# A Two-Helix Minibinder Against Ribosomal Protein uS17

An arginine stood out on the target's β-sheet, its long, charged side chain lying beside a patch of valine and isoleucine. The target was uS17, a small ribosomal subunit protein from the Patescibacteria group, and the binder was a 65-residue miniprotein. However plausible, every structure and binding effect here was computed, not measured.

Target sequence: MPKRVLRGVVVSTKMAKTLIVAVDVFRAHPRYRKRYVVSKRYKVHSHTDEYRVGDVVEIVESRPVSKDKHWTVRAKVGEQSSPPETNEEPTI

Starting binder: GPATEEEKRMRREARRNILMILRLLREAIAAEKSPRTRRMIERIFRFYRRRERALARMIAEDAAQ

Co-folded model of the target and the binder:
């Protein structure tokens, strides 16, 4: 099974070796065909302490590091210096 | 048409998620010593705050129906 990969922005680095990453996900309503954006918080394992709030990171689904950590940061892919690309609403 | 009960529930859940994100960002702003970095985090905060306010308006409209 391919591992899921997501992109998000780091919103907390308070816990050792753990990031909280906000990820915006497009969803289709089960009964409606209208798409919408949902923001979710992920607990993400970080092998290093190099990440900062505001970093845009790529996270990969992994084997659980703990009961509530099933994601690991793979790379920093940018900084939040412009509107997030993944947060755009669907056009008509 | 009027929002369905499922749509109303999803809007409330989405707003709760964003409120939690905003709380974390406010804590990061308060702890950040670099003015440049603090302003960058504030821009992220304003982005999510704008989305939160849009959801709050939709939830208020749902309650008026």
């Amino acid at each position: 099974m391919p591992k899921r990969v997501l992109r998000g922005v780091v919103v907390s680095t308070k816990m050792a070796k753990t990031l909280i990453v906000a990820v915006d996900v497009f969803r289709a309503h089960p009964r409606y065909r209208k798409r919408y954006v949902v923001s979710k918080r992920y607990k993400v394992h970080s092998h290093t302490d190099e990440y900062r709030v505001g970093d845009v990171v790529e996270i990969v689904e992994s084997r659980p590091v703990s009961k509530d950590k099933h994601w690991t940061v793979r790379a920093k892919v940018g900084e939040q210096s412009s509107p997030p690309e993944t947060n755009e609403e669907p056009t008509i | 048409g009027p929002a369905t009960e499922e749509e109303k529930r999803m809007r409330r859940e989405a707003r709760r998620n964003i409120l939690m994100i905003l709380r974390l960002l406010r804590e990061a702003i308060a702890a950040e010593k670099s003015p440049r970095t603090r302003r960058m985090i504030e821009r992220i905060f304003r982005f999510y705050r704008r989305r939160e306010r849009a959801l709050a308006r939709m939830i208020a409209e749902d309650a008026a129906q």

The binder's first helix ran from target His29 past that arginine, Arg41, to Val11 and Lys14. Its second covered target Val53 and Gly54 and reached the target's Asp24. Each variant was compared with the parent sequence, the best design up to that point.

## 1. Position 24

According to the structural model, isoleucine in place of Leu24 greatly decreased binding. The leucine, on the first helix, had rested against target Val11, Ser12 and Ile20; the variant could not be placed reliably. These side chains are equal in size, so branching close to the backbone was the likely problem.

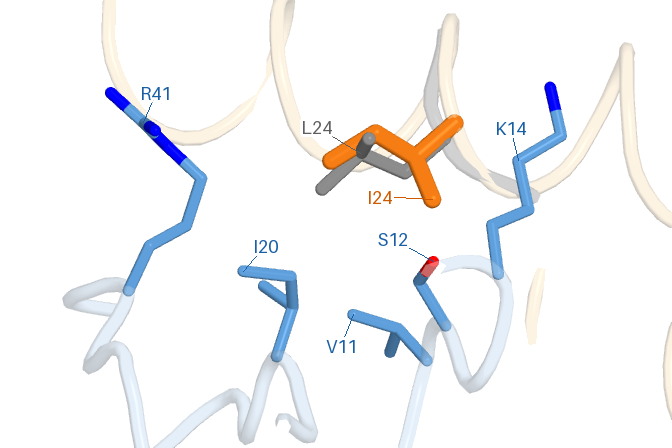
Isoleucine in place of Leu24 near target Val11, Ser12 and Ile20, with the old side chain gray, the new one orange and target residues blue. These views use one predicted model apiece and draw its polar contacts as dashes; the discussion ignores those that don't recur across predictions.

## 2. Positions 10, 24 and 28

With histidine in place of Met10, valine in place of Leu24 and tyrosine in place of Ala28, the binder's predicted hold loosened sharply. No dependable complex emerged. Valine repeated isoleucine's branching, and tyrosine may have crowded target Val53 where alanine had fitted, but neither was tested alone.

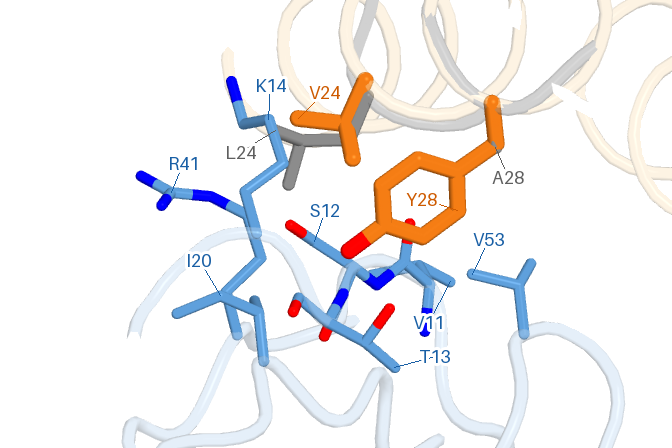
Valine in place of Leu24 and tyrosine in place of Ala28, overlaid on the parent's pose near target Val11, Ile20 and Val53.

## 3. Positions 7 and 27

Isoleucine in place of Glu7 and tyrosine in place of Glu27 yielded a binder predicted to grip far less firmly. Glu7 had touched target His29, and Glu27 had formed a salt bridge with target Lys14. The variant's placement was too uncertain to show which change mattered.

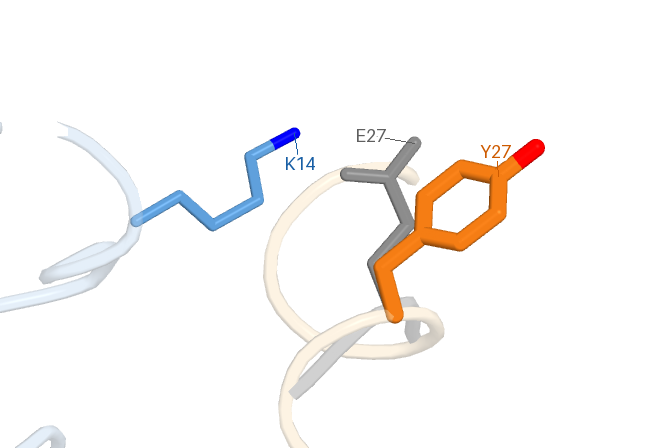
Tyrosine in place of Glu27, overlaid on the parent's pose beside target Lys14.

## 4. Position 40

Arginine in place of Met40 was expected to improve binding. On the second helix, methionine had simply leaned on target Gly54. Arginine hydrogen-bonded to that glycine's backbone and reached target Glu79 and Gln80, perhaps suiting this polar edge. This variant became the parent sequence.

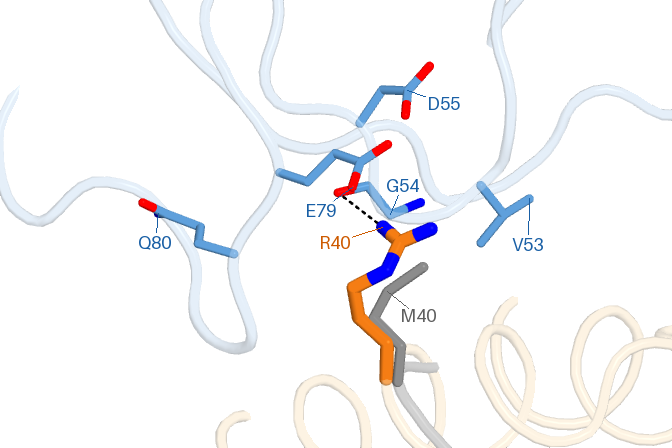
Arginine in place of Met40 near target Gly54, Glu79 and Gln80.

## 5. Positions 24 and 37

This variant carried aspartate in place of Leu24 and arginine in place of Thr37; predicted binding was enhanced. The aspartate left target Ile20, kept Val11 and Ser12, and formed a salt bridge with Arg41. Threonine had lacked a steady partner, whereas binder Arg37 hydrogen-bonded to the backbone of target Val53, despite lying against the like-charged Arg52. Binder Arg40 lost its backbone bond. Either mutation could have supplied the gain, and both were carried forward.

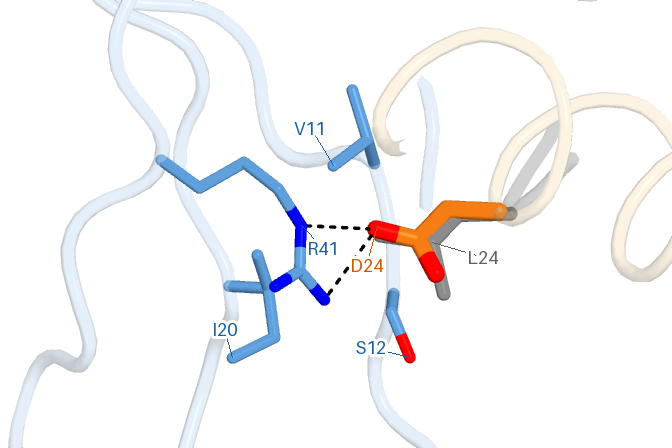
Aspartate in place of Leu24 near target Val11, Ser12 and Arg41.

## 6. Position 55

According to the model, methionine in place of Leu55 left binding essentially unaffected. Leucine had made no lasting contact, and methionine only grazed target Val37, suggesting a peripheral position. The parent sequence stayed.

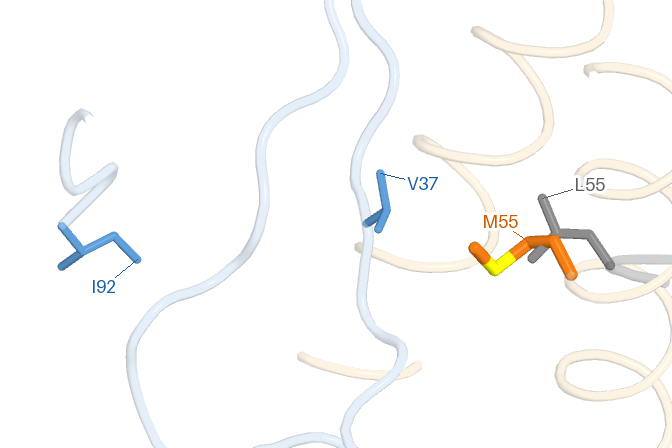
Methionine in place of Leu55 near target Val37 and Ile92.

## 7. Positions 14, 25 and 51

With glycine in place of Ala14, tyrosine in place of Leu25 and lysine in place of Arg51, the predicted hold loosened greatly. Tyrosine kept leucine's contact with target Val11 and added Val53 and a backbone hydrogen bond to Val10. However, the binder shifted, and lysine lost arginine's bonds to target Asp24 and Ser39. The bulky ring may have displaced the binder, or glycine may have destabilized its helix.

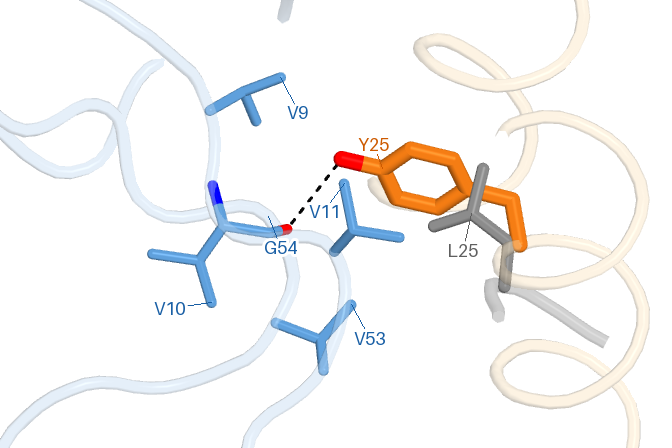
Tyrosine in place of Leu25 near target Val10, Val11 and Val53.

## 8. Position 7

Lysine in place of Glu7 was expected to leave binding much as it was. In this parent, glutamate only brushed target Lys34; lysine settled against target His29. Charge seemed to matter little here, and the mutation was not kept.

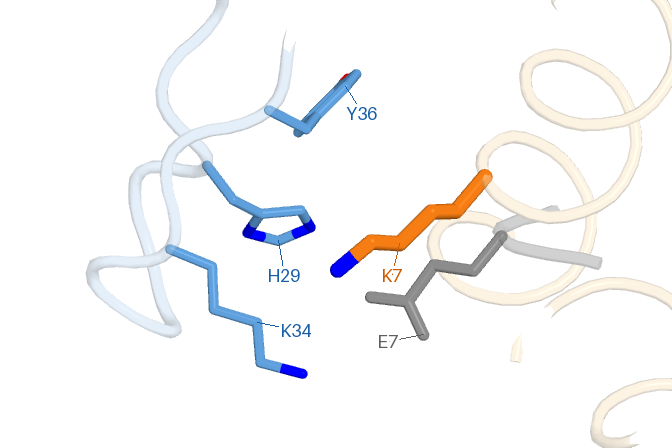
Lysine in place of Glu7 near target His29 and Lys34.

## 9. Positions 20, 24 and 51

This variant had histidine in place of Met20, methionine in place of binder Asp24 and lysine in place of Arg51; predicted binding was diminished. The new histidine and methionine both touched target Arg41, but the salt bridge to it disappeared, as did position 51's bonds to target Asp24 and Ser39. Added packing, including methionine against target Ile20, apparently failed to compensate.

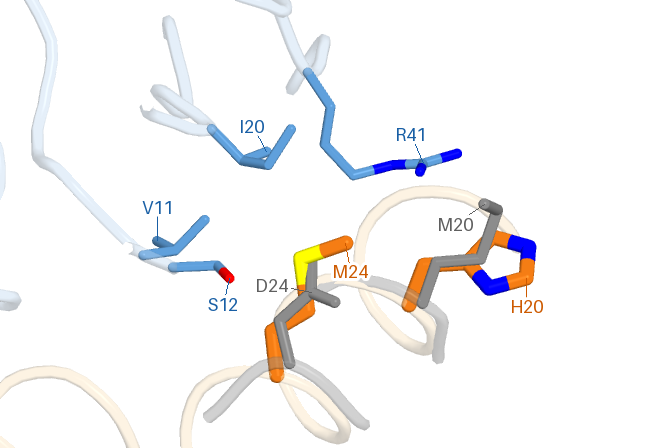
Methionine in place of binder Asp24 and histidine in place of Met20 near target Val11, Ile20 and Arg41.

## 10. Positions 27, 44 and 58

According to the model, tyrosine in place of Glu27, leucine in place of Ile44 and valine in place of Met58 left binding about the same. Tyrosine traded the salt bridge with target Lys14 for packing, leucine added target Ser81 and Ser82, and position 58 remained unengaged. Binder Arg37 lost its backbone bond. Gains and losses may have cancelled, and the parent sequence stood.

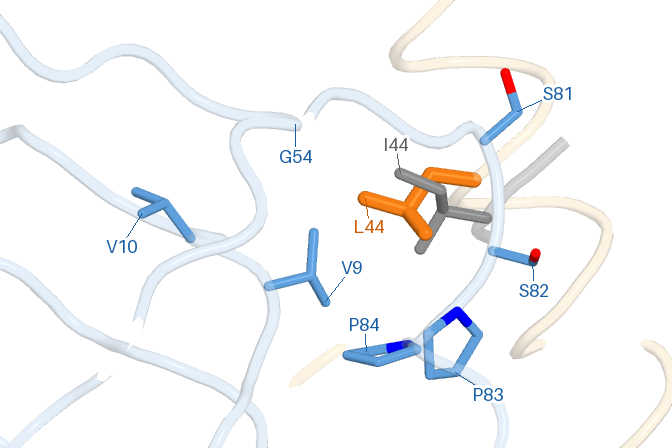
Leucine in place of Ile44 near target Val9, Ser81 and Ser82.

## 11. Positions 14, 17 and 40

With leucine in place of Ala14, glutamate in place of Asn17 and methionine in place of Arg40, the predicted hold tightened. Leucine reached target Val38 and Ser39, which alanine had not. Glutamate exchanged asparagine's backbone bond to target Ser39 for one to Arg41 and lay against the positively charged Lys40. Methionine kept target Gln80 and returned to Gly54. Fuller coverage of the strand plausibly helped, though no mutation was isolated. All three entered the parent sequence.

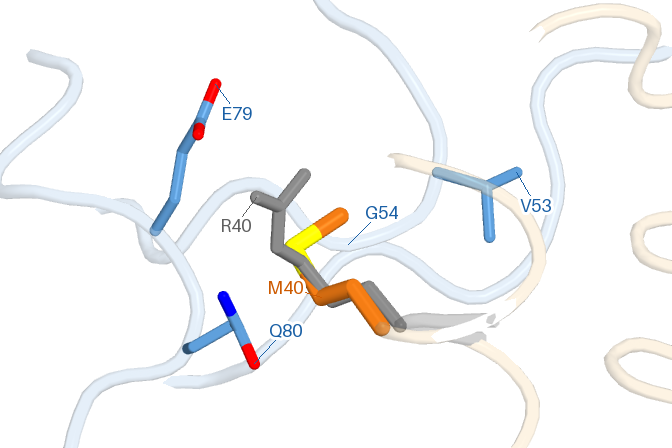
Methionine in place of Arg40 near target Gly54 and Gln80.

## 12. Positions 41 and 48

Methionine in place of Ile41 and histidine in place of Tyr48 yielded a binder predicted to grip far less firmly. Position 41 still met target Val53, but histidine lost tyrosine's packing and hydrogen bond with target Asp24, perhaps for lack of reach. The binder shifted, and its first helix lost contacts with target Tyr36, Ser39 and Lys40.

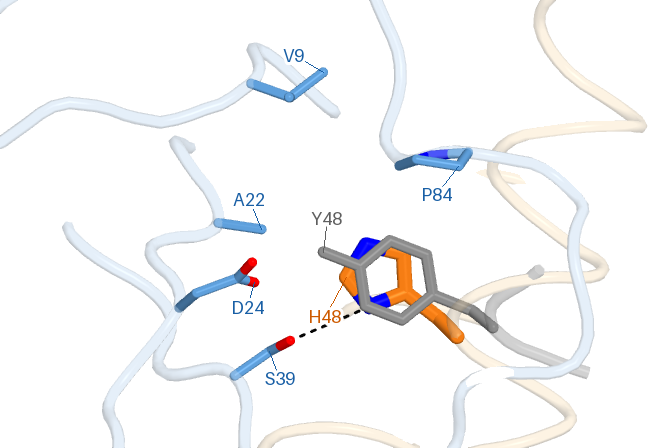
Histidine in place of Tyr48 near target Ala22, Asp24 and Ser39.

## 13. Position 51

Lysine in place of Arg51 was expected to leave binding about unchanged. It gave up target Val37 but preserved the salt bridge to target Asp24 and the hydrogen bond to Ser39. The losses in variants 7 and 9 therefore probably depended on its companion mutations. Arginine was retained.

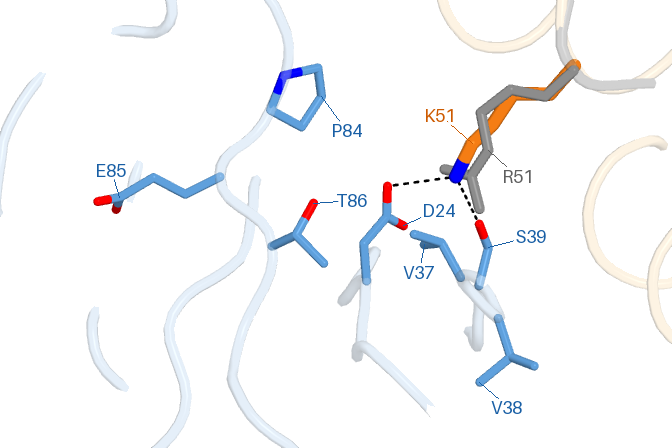
Lysine in place of Arg51 near target Asp24, Val37 and Ser39.

## 14. Positions 18, 24 and 51

This variant carried asparagine in place of Ile18 and isoleucine in place of both binder Asp24 and Arg51; predicted binding was greatly diminished. No credible arrangement was found. Ile18 had only skimmed target Ser39, so a likelier cause was removing the salt bridges to target Arg41 and Asp24 while again putting isoleucine at binder position 24.

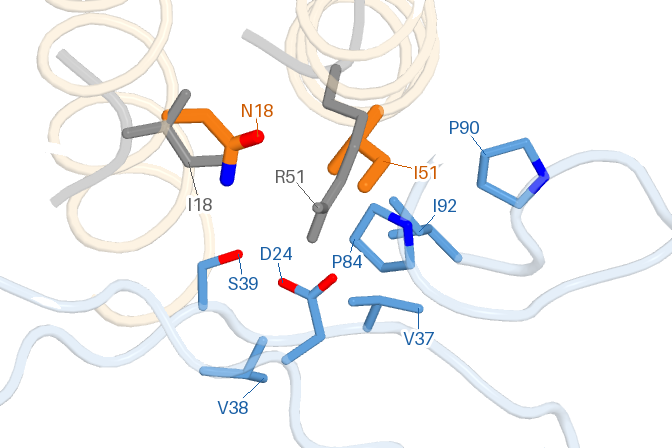
Isoleucine in place of Arg51 and asparagine in place of Ile18 near target Asp24, Val37 and Ser39.

## 15. Positions 17 and 28

According to the model, alanine in place of Glu17 and phenylalanine in place of Ala28 greatly decreased binding. The complex was too uncertain to interpret. Alanine could not reproduce glutamate's hydrogen bond to target Arg41, and, as in variant 2, a ring may have been too large beside target Val53.

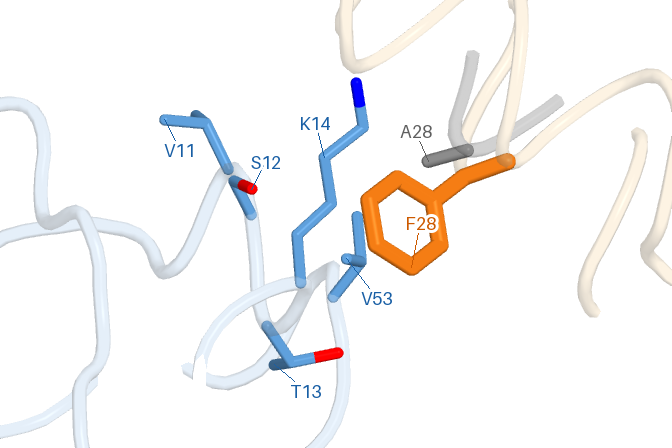
Phenylalanine in place of Ala28 near target Val11, Lys14 and Val53.

## 16. Position 40

With glutamine in place of Met40, the predicted hold stayed about level. Glutamine kept the contacts with target Gly54 and Gln80 and added a hydrogen bond to the glycine's backbone, which apparently earned little. Methionine remained.

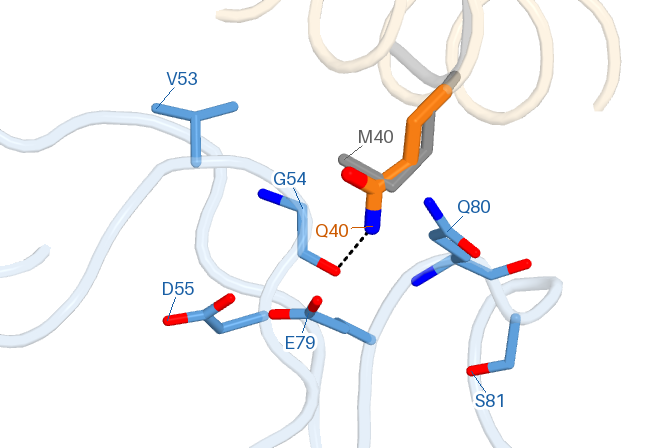
Glutamine in place of Met40 near target Gly54 and Gln80.

## 17. Positions 25, 43 and 44

Isoleucine in place of Leu25, histidine in place of Arg43 and valine in place of Ile44 yielded a binder predicted to grip about as firmly. Position 25 still covered target Val11, histidine made glancing contact with Ser81, and valine sat more fully against Val9. These modest changes seemed tolerated but were not adopted.

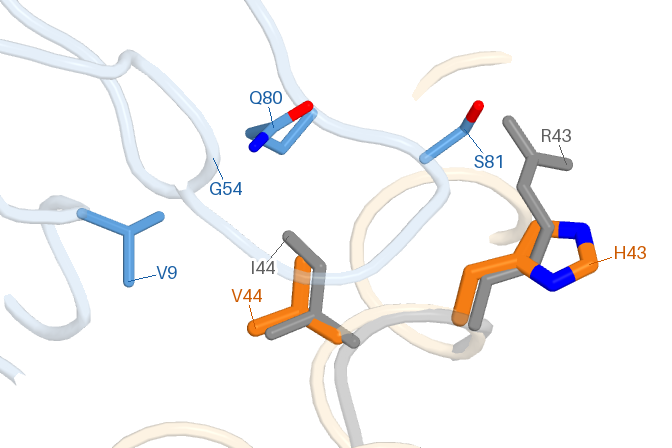
Valine in place of Ile44 and histidine in place of Arg43 near target Val9 and Ser81.

## 18. Positions 14, 18 and 44

Arginine in place of Leu14, valine in place of Ile18 and leucine in place of Ile44 were expected to leave binding much as it was. Arginine kept target Val38 while exchanging Ser39 for Tyr36, which binder Met10 lost. Position 18 stayed marginal. Leucine engaged target Val9, Ser81 and Ser82, yet the extra contacts brought no evident benefit, and the parent sequence stood.

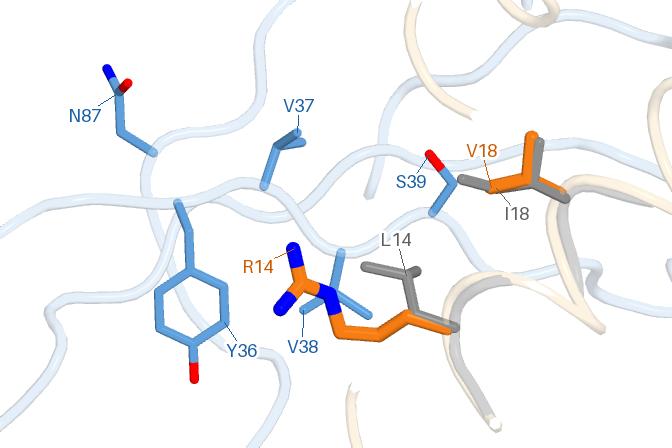
Arginine in place of Leu14 and valine in place of Ile18 near target Tyr36, Val38 and Ser39.

## What the predictions favored

The best design was variant 11, predicted to bind far better than the start. It carried Leu14, Glu17, Asp24 and Arg37, with Met40 restored.

Final binder: GPATEEEKRMRRELRREILMILRDLREAIAAEKSPRRRRMIERIFRFYRRRERALARMIAEDAAQ

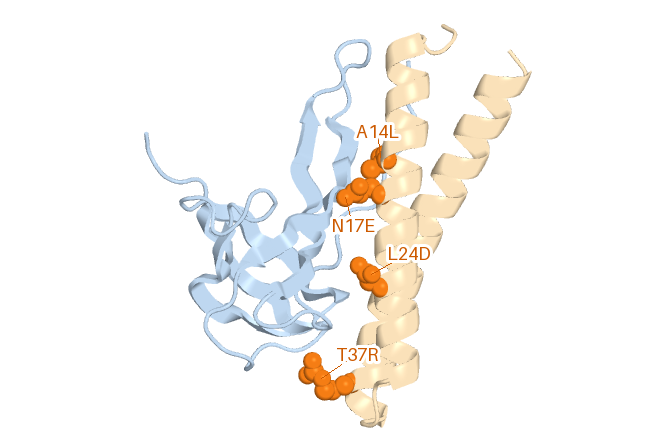
The final complex, with the target pale blue, the binder pale orange and side chains that differ from the start as orange spheres.

On the binder's first helix, the predictions favored a long side chain at 14 against target Val38, glutamate at 17 and aspartate at 24 around target Arg41, an aliphatic residue at 25 over Val11, and alanine at 28 beside Val53. On the second, they favored arginine at 37 and a long, flexible residue at 40 along the target's Val53 and Gly54 loop, with tyrosine at 48 and a positive charge at 51 meeting target Asp24. Several of these preferences rested on mutations made together.

Binder positions 7, 44 and 55 appeared tolerant. The clearest thing to avoid was a β-branched residue at binder position 24. Less directly, the predictions also argued against aromatic rings at 25 or 28, and against giving up the polar contacts with target Arg41 and Asp24.